User: The target is a DUF3489 domain-containing protein from an unclassified Nitrobacter, possibly just one domain of it. The binder is a 117-residue nanobody, numbered sequentially along its chain.

Target: MVRASAEANKRANKQTKLLDLLRRPAGATIATLVEVSGWQQHSVRGFLAGVVRKRLGLELVSSLEADQRIYRIVAAKQA

Starting nanobody: QVQLVESGGGLVQSGDSLRLSCTASGRTDPIPLMGWYRQAPGKRRELVADIVLRGHANYADSVKGRFTISRDNTKDTVYLQMNSLKPEDTAVYYCNAFPQSPATDYWGKGTQVTVSS

Predicted complex (target, then binder):
Amino acid sequence: MVRASAEANKRANKQTKLLDLLRRPAGATIATLVEVSGWQQHSVRGFLAGVVRKRLGLELVSSLEADQRIYRIVAAKQA
Amino acid sequence: QVQLVESGGGLVQSGDSLRLSCTASGRTDPIPLMGWYRQAPGKRRELVADIVLRGHANYADSVKGRFTISRDNTKDTVYLQMNSLKPEDTAVYYCNAFPQSPATDYWGKGTQVTVSS
């Protein structure tokens, strides 16, 4: 019970950190997100699609810079 | 628990170089993300550079080509080589670390870098 709560907090903190990395102008590569979270690549990609884009509704873009795919969250415009 | 000790700040002239270092202690496992932020008077703290264990680095646009981040994983030490310094680089530089457990940011006390024209 306490262990399950600690694991949920750890995952939430990692998700918050990955969002912070993605919100910075420099953005992040998949490799960076994997290293920081300790998740497998498919779990990082699932987080981008399932949590960032779908659950949170954030606009996630990517661009090719110096032969690396850089992901960034762009600020959503207020309606 | 992580303690971060920075060194290498100082007063230099425009065009000079400085090398900052930061050593993390209080842990036995590697820290996946380490880096440097800076804050100038009246401005928000901004990322300068960070680097993961495998050596992939990320830089703010304002320092690309001038600054290089590197790390020595055997010592949990991160370095920032700052070349071609400009007065706009004047700030307090903070070491940052994000271990996986606990998954939270740790900050150094900061080291002043002042670049005169």

Where is the site?

Advisor: It is mostly helical, taking in the target's K10, N13, K14, K17, L21, T32, E35 and V36, plus R24 in a loop. All structures and binding verdicts here come from computation, not experiment.

User: The starting nanobody is the working design, and every swap is in the binder. Its F98, in CDR3, rests against the target's K17 and V36. Should F to Q at position 98 be avoided?

Advisor: Yes, predicted binding drops sharply, and the candidate has no reliable placement on the target. A polar amide is probably a poor substitute for a ring lying against valine and the hydrocarbon stem of lysine.

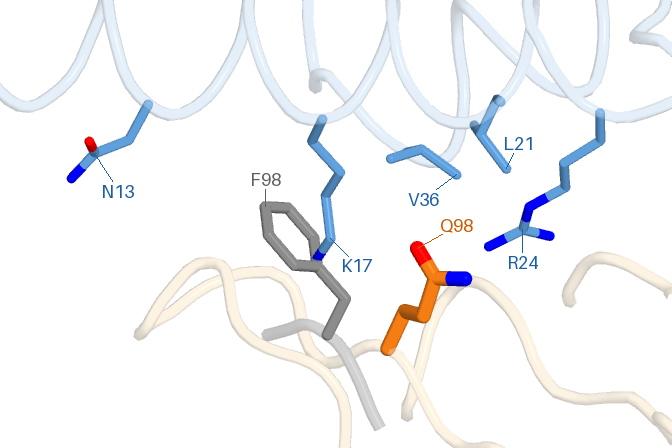
F to Q at position 98, with the old side chain gray, the new one orange, and target residues including K17 and V36 blue. The close-ups each come from a single predicted structure, whose polar contacts are dashed; only those that persist from model to model count as bonds in the text.

User: Explain whether F to L at position 98, beside the same target residues, gains or loses affinity.

Advisor: It loses a great deal of predicted affinity, and its position is uncertain. Leucine is nonpolar too, so the ring's size or flat shape seems to matter.

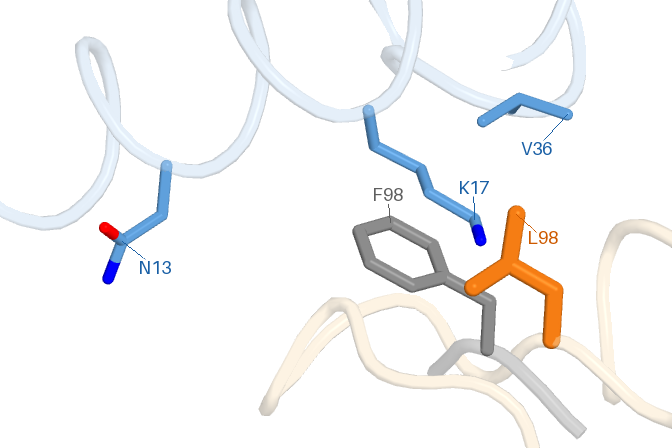
F to L at position 98, with the target's N13, K17 and V36.

User: The binder's D105, in CDR3, forms a salt bridge with the target's K17. Classify the effect of D to E at position 105 on binding.

Advisor: Decreased, in the prediction, with no dependable bound arrangement. The charge is retained, so the extra carbon may carry the carboxylate past its best position.

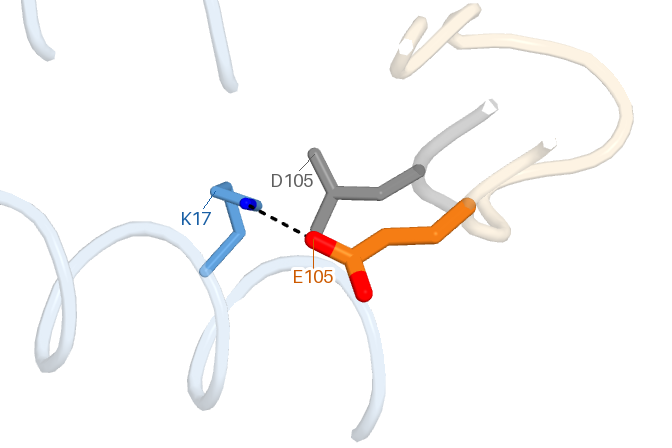
D to E at position 105, with the target's K17.

User: The binder's N58, in CDR2, grazes the target's R24, A26 and G27. Sort N to S at position 58: stronger binder, weaker binder, or no change?

Advisor: Stronger binder, as modelled, so S58 enters the working design. Serine brushes only the target's A26 and G27, and such faint contacts don't explain the gain.

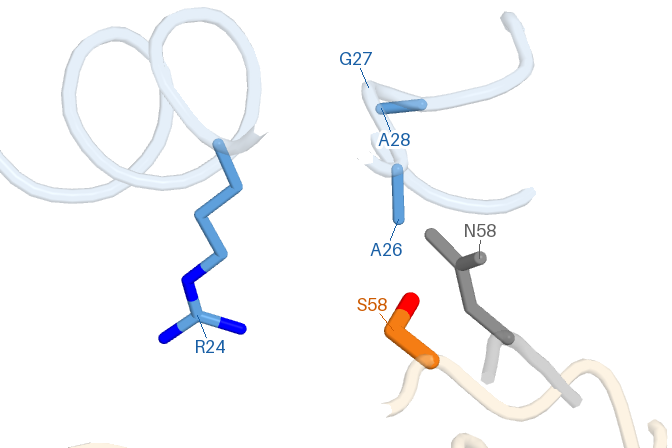
N to S at position 58, with the target's R24, A26, G27 and A28.

User: The binder's L33, in CDR1, leans on the target's V36. If the working design acquires L to V at position 33, which way does binding move?

Advisor: Far downward, the predictions say, and no convincing complex emerges. Valine is shorter and may fail to reach its nonpolar partner.

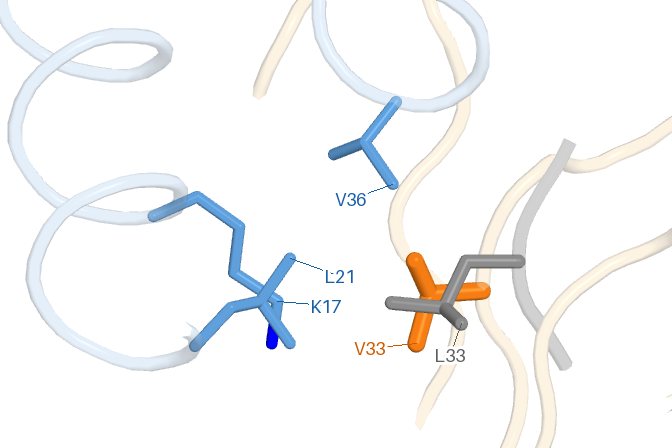
L to V at position 33, with the target's K17, L21 and V36.

User: The binder's S58 only skims the target's A26 and G27. Should S to V at position 58 be avoided?

Advisor: Not necessarily; it's predicted to be about neutral, and S58 stays. Valine settles against the target's A26, while the target's E35 gains packing from the binder's P32 and loses it from R54. These changes may offset each other.

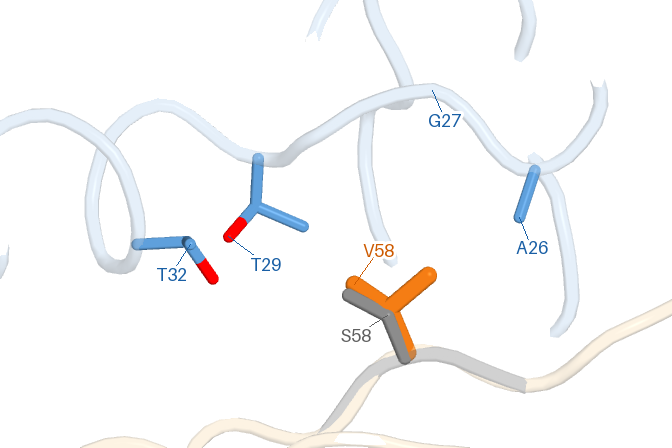
S to V at position 58, with the old binder laid onto the new pose and the target's A26, G27, T29 and T32.

User: The binder's D50, in CDR2, makes a salt bridge with the target's R24. Does D to N at position 50 gain or lose affinity?

Advisor: It loses heavily in predicted affinity and cannot be placed with confidence. Asparagine has nearly the same shape but no charge, which suggests the arginine needs an acidic partner.

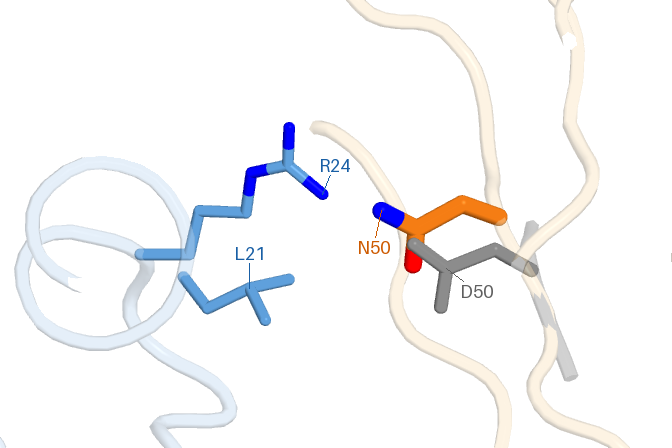
D to N at position 50, with the target's L21 and R24.

User: Back at the binder's L33, which meets the target's V36, classify L to F at position 33: increased, decreased or unchanged binding?

Advisor: Essentially unchanged in the prediction, so L33 stays. The ring lies against the target's K17, L21 and V36. Elsewhere, the binder's H56 gains a hydrogen bond to the target's Q68, while the binder's Q100 and A103 meet the target's V36 and K10, respectively. There seems to be room for a larger nonpolar group, though the added contacts bring no clear benefit.

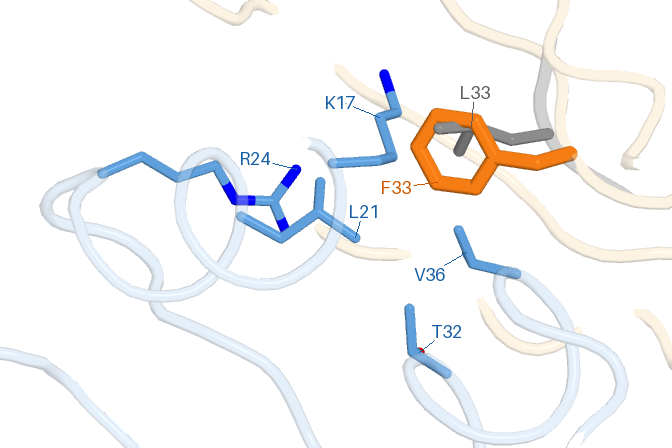
L to F at position 33, with the target's K17, L21, R24, T32 and V36.

User: With S58 now present, the binder's F98 still sits against the target's K17 and V36. Into which bin does F to L at position 98 fall in this setting?

Advisor: Much weaker predicted binder, again without a trustworthy placement. The serine evidently doesn't compensate for the missing ring.

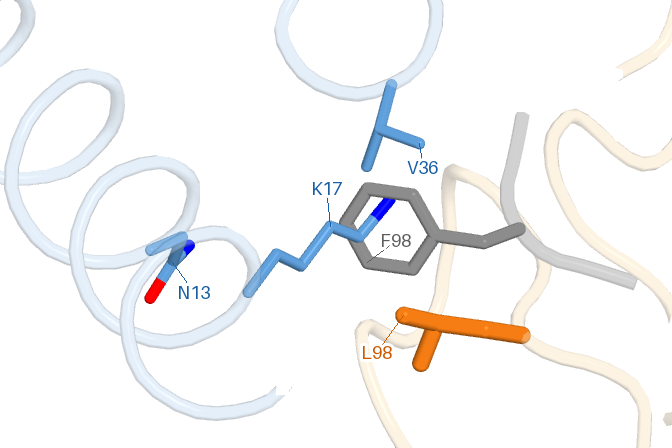
F to L at position 98 in the S58 design, with the target's N13, K17 and V36.

User: Suppose the working design takes S in place of L at position 33, next to the target's V36. Where does binding go?

Advisor: Steeply downward, as computed, with the binding mode unresolved. Since phenylalanine is tolerated while valine and serine are not, this position appears to need a nonpolar side chain with at least leucine's reach.

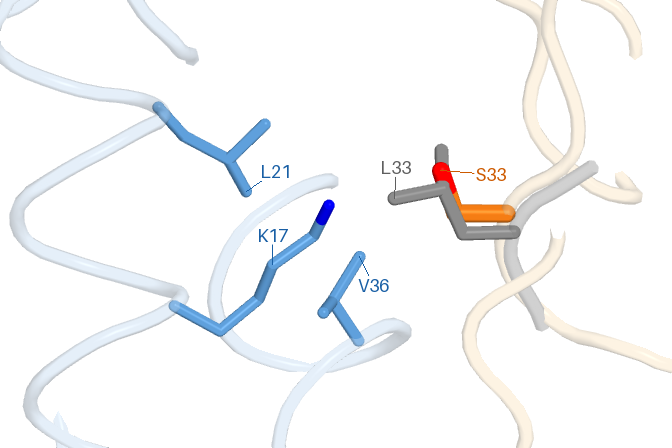
L to S at position 33, with the target's K17, L21 and V36.

User: The binder's Q100, in CDR3, hydrogen-bonds to the backbone of the target's E35. Should Q to D at position 100 be avoided?

Advisor: No, it boosts predicted binding, and D100 joins S58 in the working design. Aspartate trades that hydrogen bond for salt bridges with the target's K10 and K14. These lysines lie a helical turn apart, so a single carboxylate can plausibly serve both.

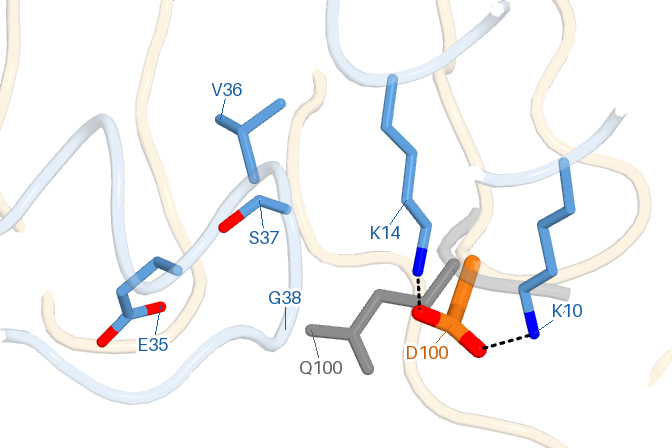
Q to D at position 100, with the target's K10, K14, E35, V36, S37 and G38.

User: Explain what F to G at position 98 does to affinity, given the ring's contact with the target's K17 and V36.

Advisor: Predicted affinity falls steeply, and no credible complex forms. With no side chain, glycine probably leaves a gap and may also loosen the loop.

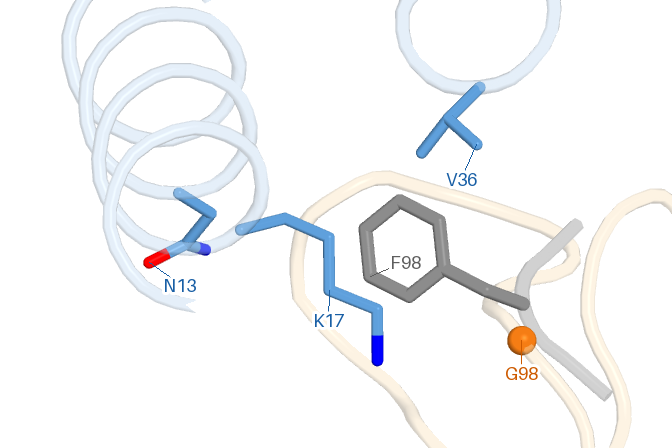
F to G at position 98, with the target's N13, K17 and V36.

User: The binder's A103, in CDR3, nestles against the target's K14, and its backbone hydrogen-bonds to the target's N13. How would you classify A to E at position 103?

Advisor: Greatly decreased predicted binding, with an uncertain placement. An acid looks attractive near lysines, but glutamate may be too bulky where the backbone approaches so closely, or may repel the binder's own D100 and D105.

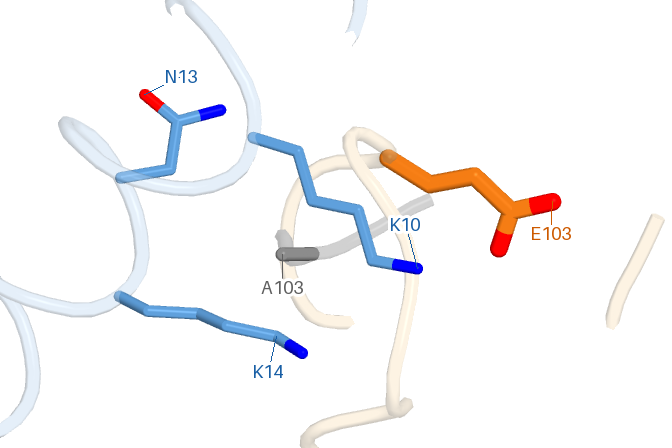
A to E at position 103, with the variant laid onto the earlier design's pose and the target's K10, N13 and K14.

User: The binder's H56, in CDR2, lightly touches the target's T32 and Q68. Sort H to W at position 56 as stronger, weaker or no change.

Advisor: No real change is predicted, so H56 stays. Tryptophan merely brushes the target's T32, E35 and Q68, suggesting that its extra surface goes mostly unused.

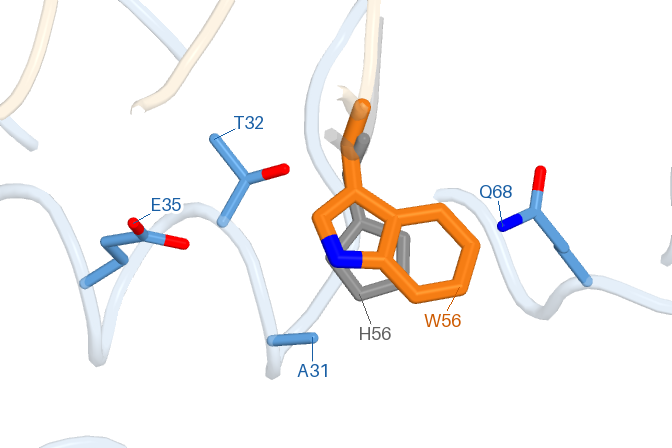
H to W at position 56, with the target's A31, T32, E35 and Q68.

User: The binder's P32, in CDR1, has only glancing contact with the target's E35 and V36. Which way would P to F at position 32 move binding?

Advisor: Downward by a wide margin, in the prediction. The nanobody adopts a different pose, with the new ring against the target's K17 and V36. The binder's F98 occupies that patch in the working design, so the two rings may compete, and losing proline could also reshape the loop.

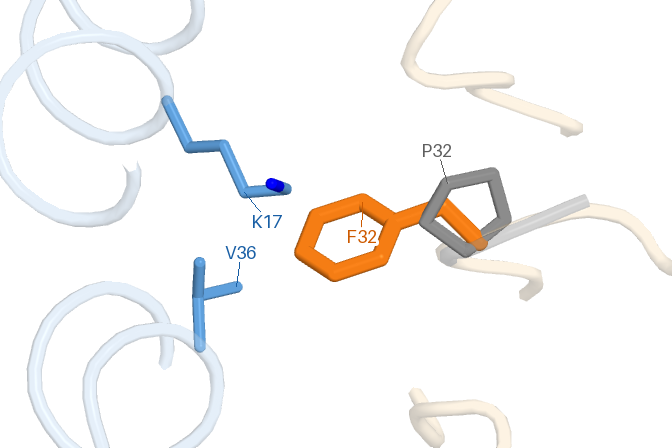
P to F at position 32, with the old binder laid onto the new pose and the target's K17 and V36.

User: The binder's V52, in CDR2, presses against the target's E35. Should V to T at position 52 be avoided?

Advisor: No, predicted binding improves, and the working design now carries T52, S58 and D100. Threonine fits against the target's T32 and E35 and hydrogen-bonds to E35. It likely helps by keeping valine's branched shape while offering the glutamate a hydroxyl.

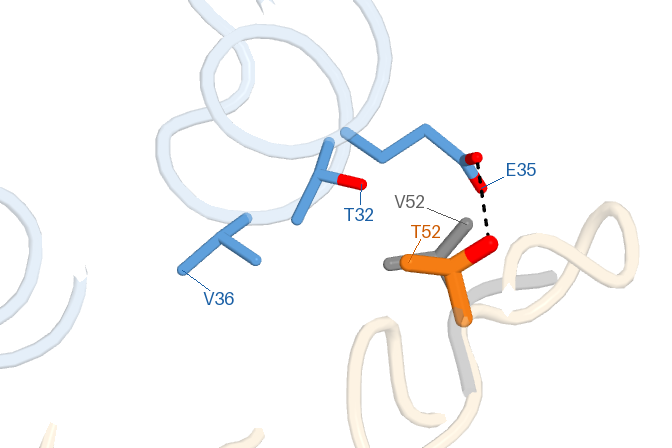
V to T at position 52, with the target's T32, E35 and V36.

User: The binder's F98 remains against the target's K17 and V36. Does F to I at position 98 gain or lose affinity?

Advisor: It suffers a large predicted loss and has no well-defined placement. Like leucine, isoleucine is nonpolar but presumably cannot reproduce the ring's broad, flat face.

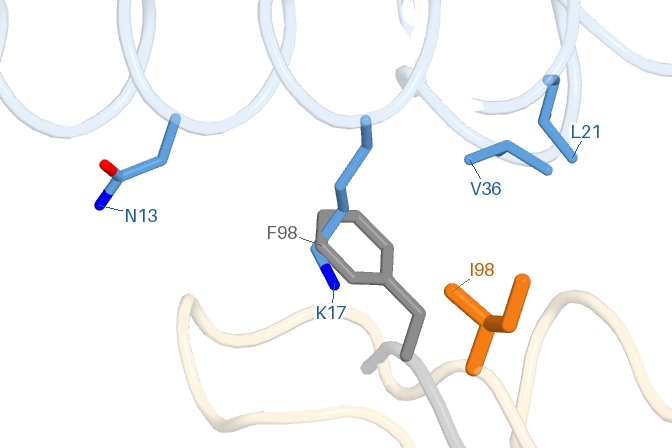
F to I at position 98, with the target's N13, K17, L21 and V36.

User: The binder's N96, at the base of CDR3, just reaches the target's K17. Classify the effect of N to Y at position 96.

Advisor: Decreased, as modelled. Tyrosine only grazes the target's K17 and R24, and the binder's F98 gains contact with the target's K14. These contacts don't account for the decline.

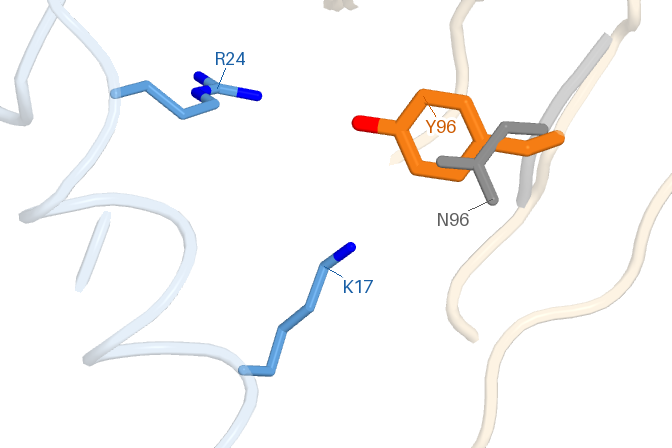
N to Y at position 96, with the target's K17 and R24.

User: Which bin suits F to H at position 98, where phenylalanine covers the target's K17 and V36?

Advisor: Far weaker predicted binder. The pose shifts, and histidine only skims the target's K17 and L21. The binder's L33 picks up the target's L21 and T32, and the binder's H56 hydrogen-bonds to the target's T29. However, the binder's D100 loses its salt bridge to the target's K10, and the binder's A103 lets go of the target's N13 and K14. A smaller, more polar ring apparently cannot hold CDR3 in place.

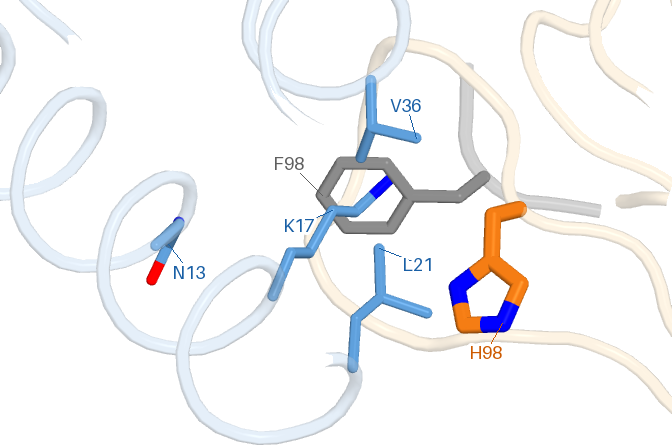
F to H at position 98, with the target's N13, K17, L21 and V36.

User: Which design comes out best overall?

Advisor: The one combining V to T at position 52, N to S at position 58 and Q to D at position 100. It is predicted to bind far better than the start, with a confidently modelled interface.

Its sequence: QVQLVESGGGLVQSGDSLRLSCTASGRTDPIPLMGWYRQAPGKRRELVADITLRGHASYADSVKGRFTISRDNTKDTVYLQMNSLKPEDTAVYYCNAFPDSPATDYWGKGTQVTVSS

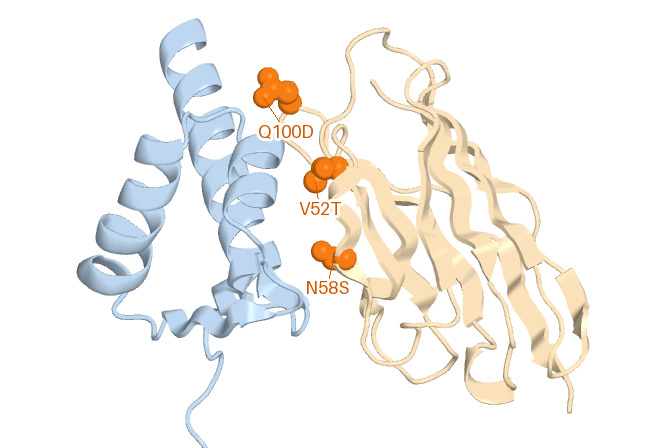
The whole final complex, with the target pale blue, the binder pale orange and the side chains that differ from the start as orange spheres.

User: What does this target want from a binder?

Advisor: The predictions favor a nonpolar center surrounded by well-placed polar partners. At the center, the binder needs phenylalanine at 98 against the target's K17 and V36, and leucine or phenylalanine at 33 against V36.

Around it, they favor binder aspartates facing the target's basic residues: D50 for R24, D100 for K10 and K14, and D105 for K17. The target's E35 suits a hydroxyl from the binder's T52 and also hydrogen-bonds with the binder's H56 and the backbone of its R54. The binder's A103 lets the loop sit close to the target's N13 and K14. Its framework Y37 and L47 also contact the target's R24, though neither is varied here.

At the binder's edge, serine or valine suits 58, and tryptophan at 56 adds nothing clear. The predictions argue against replacing F98, shortening L33, neutralizing D50, lengthening D105, putting glutamate at 103, or adding a large ring at 32 or 96.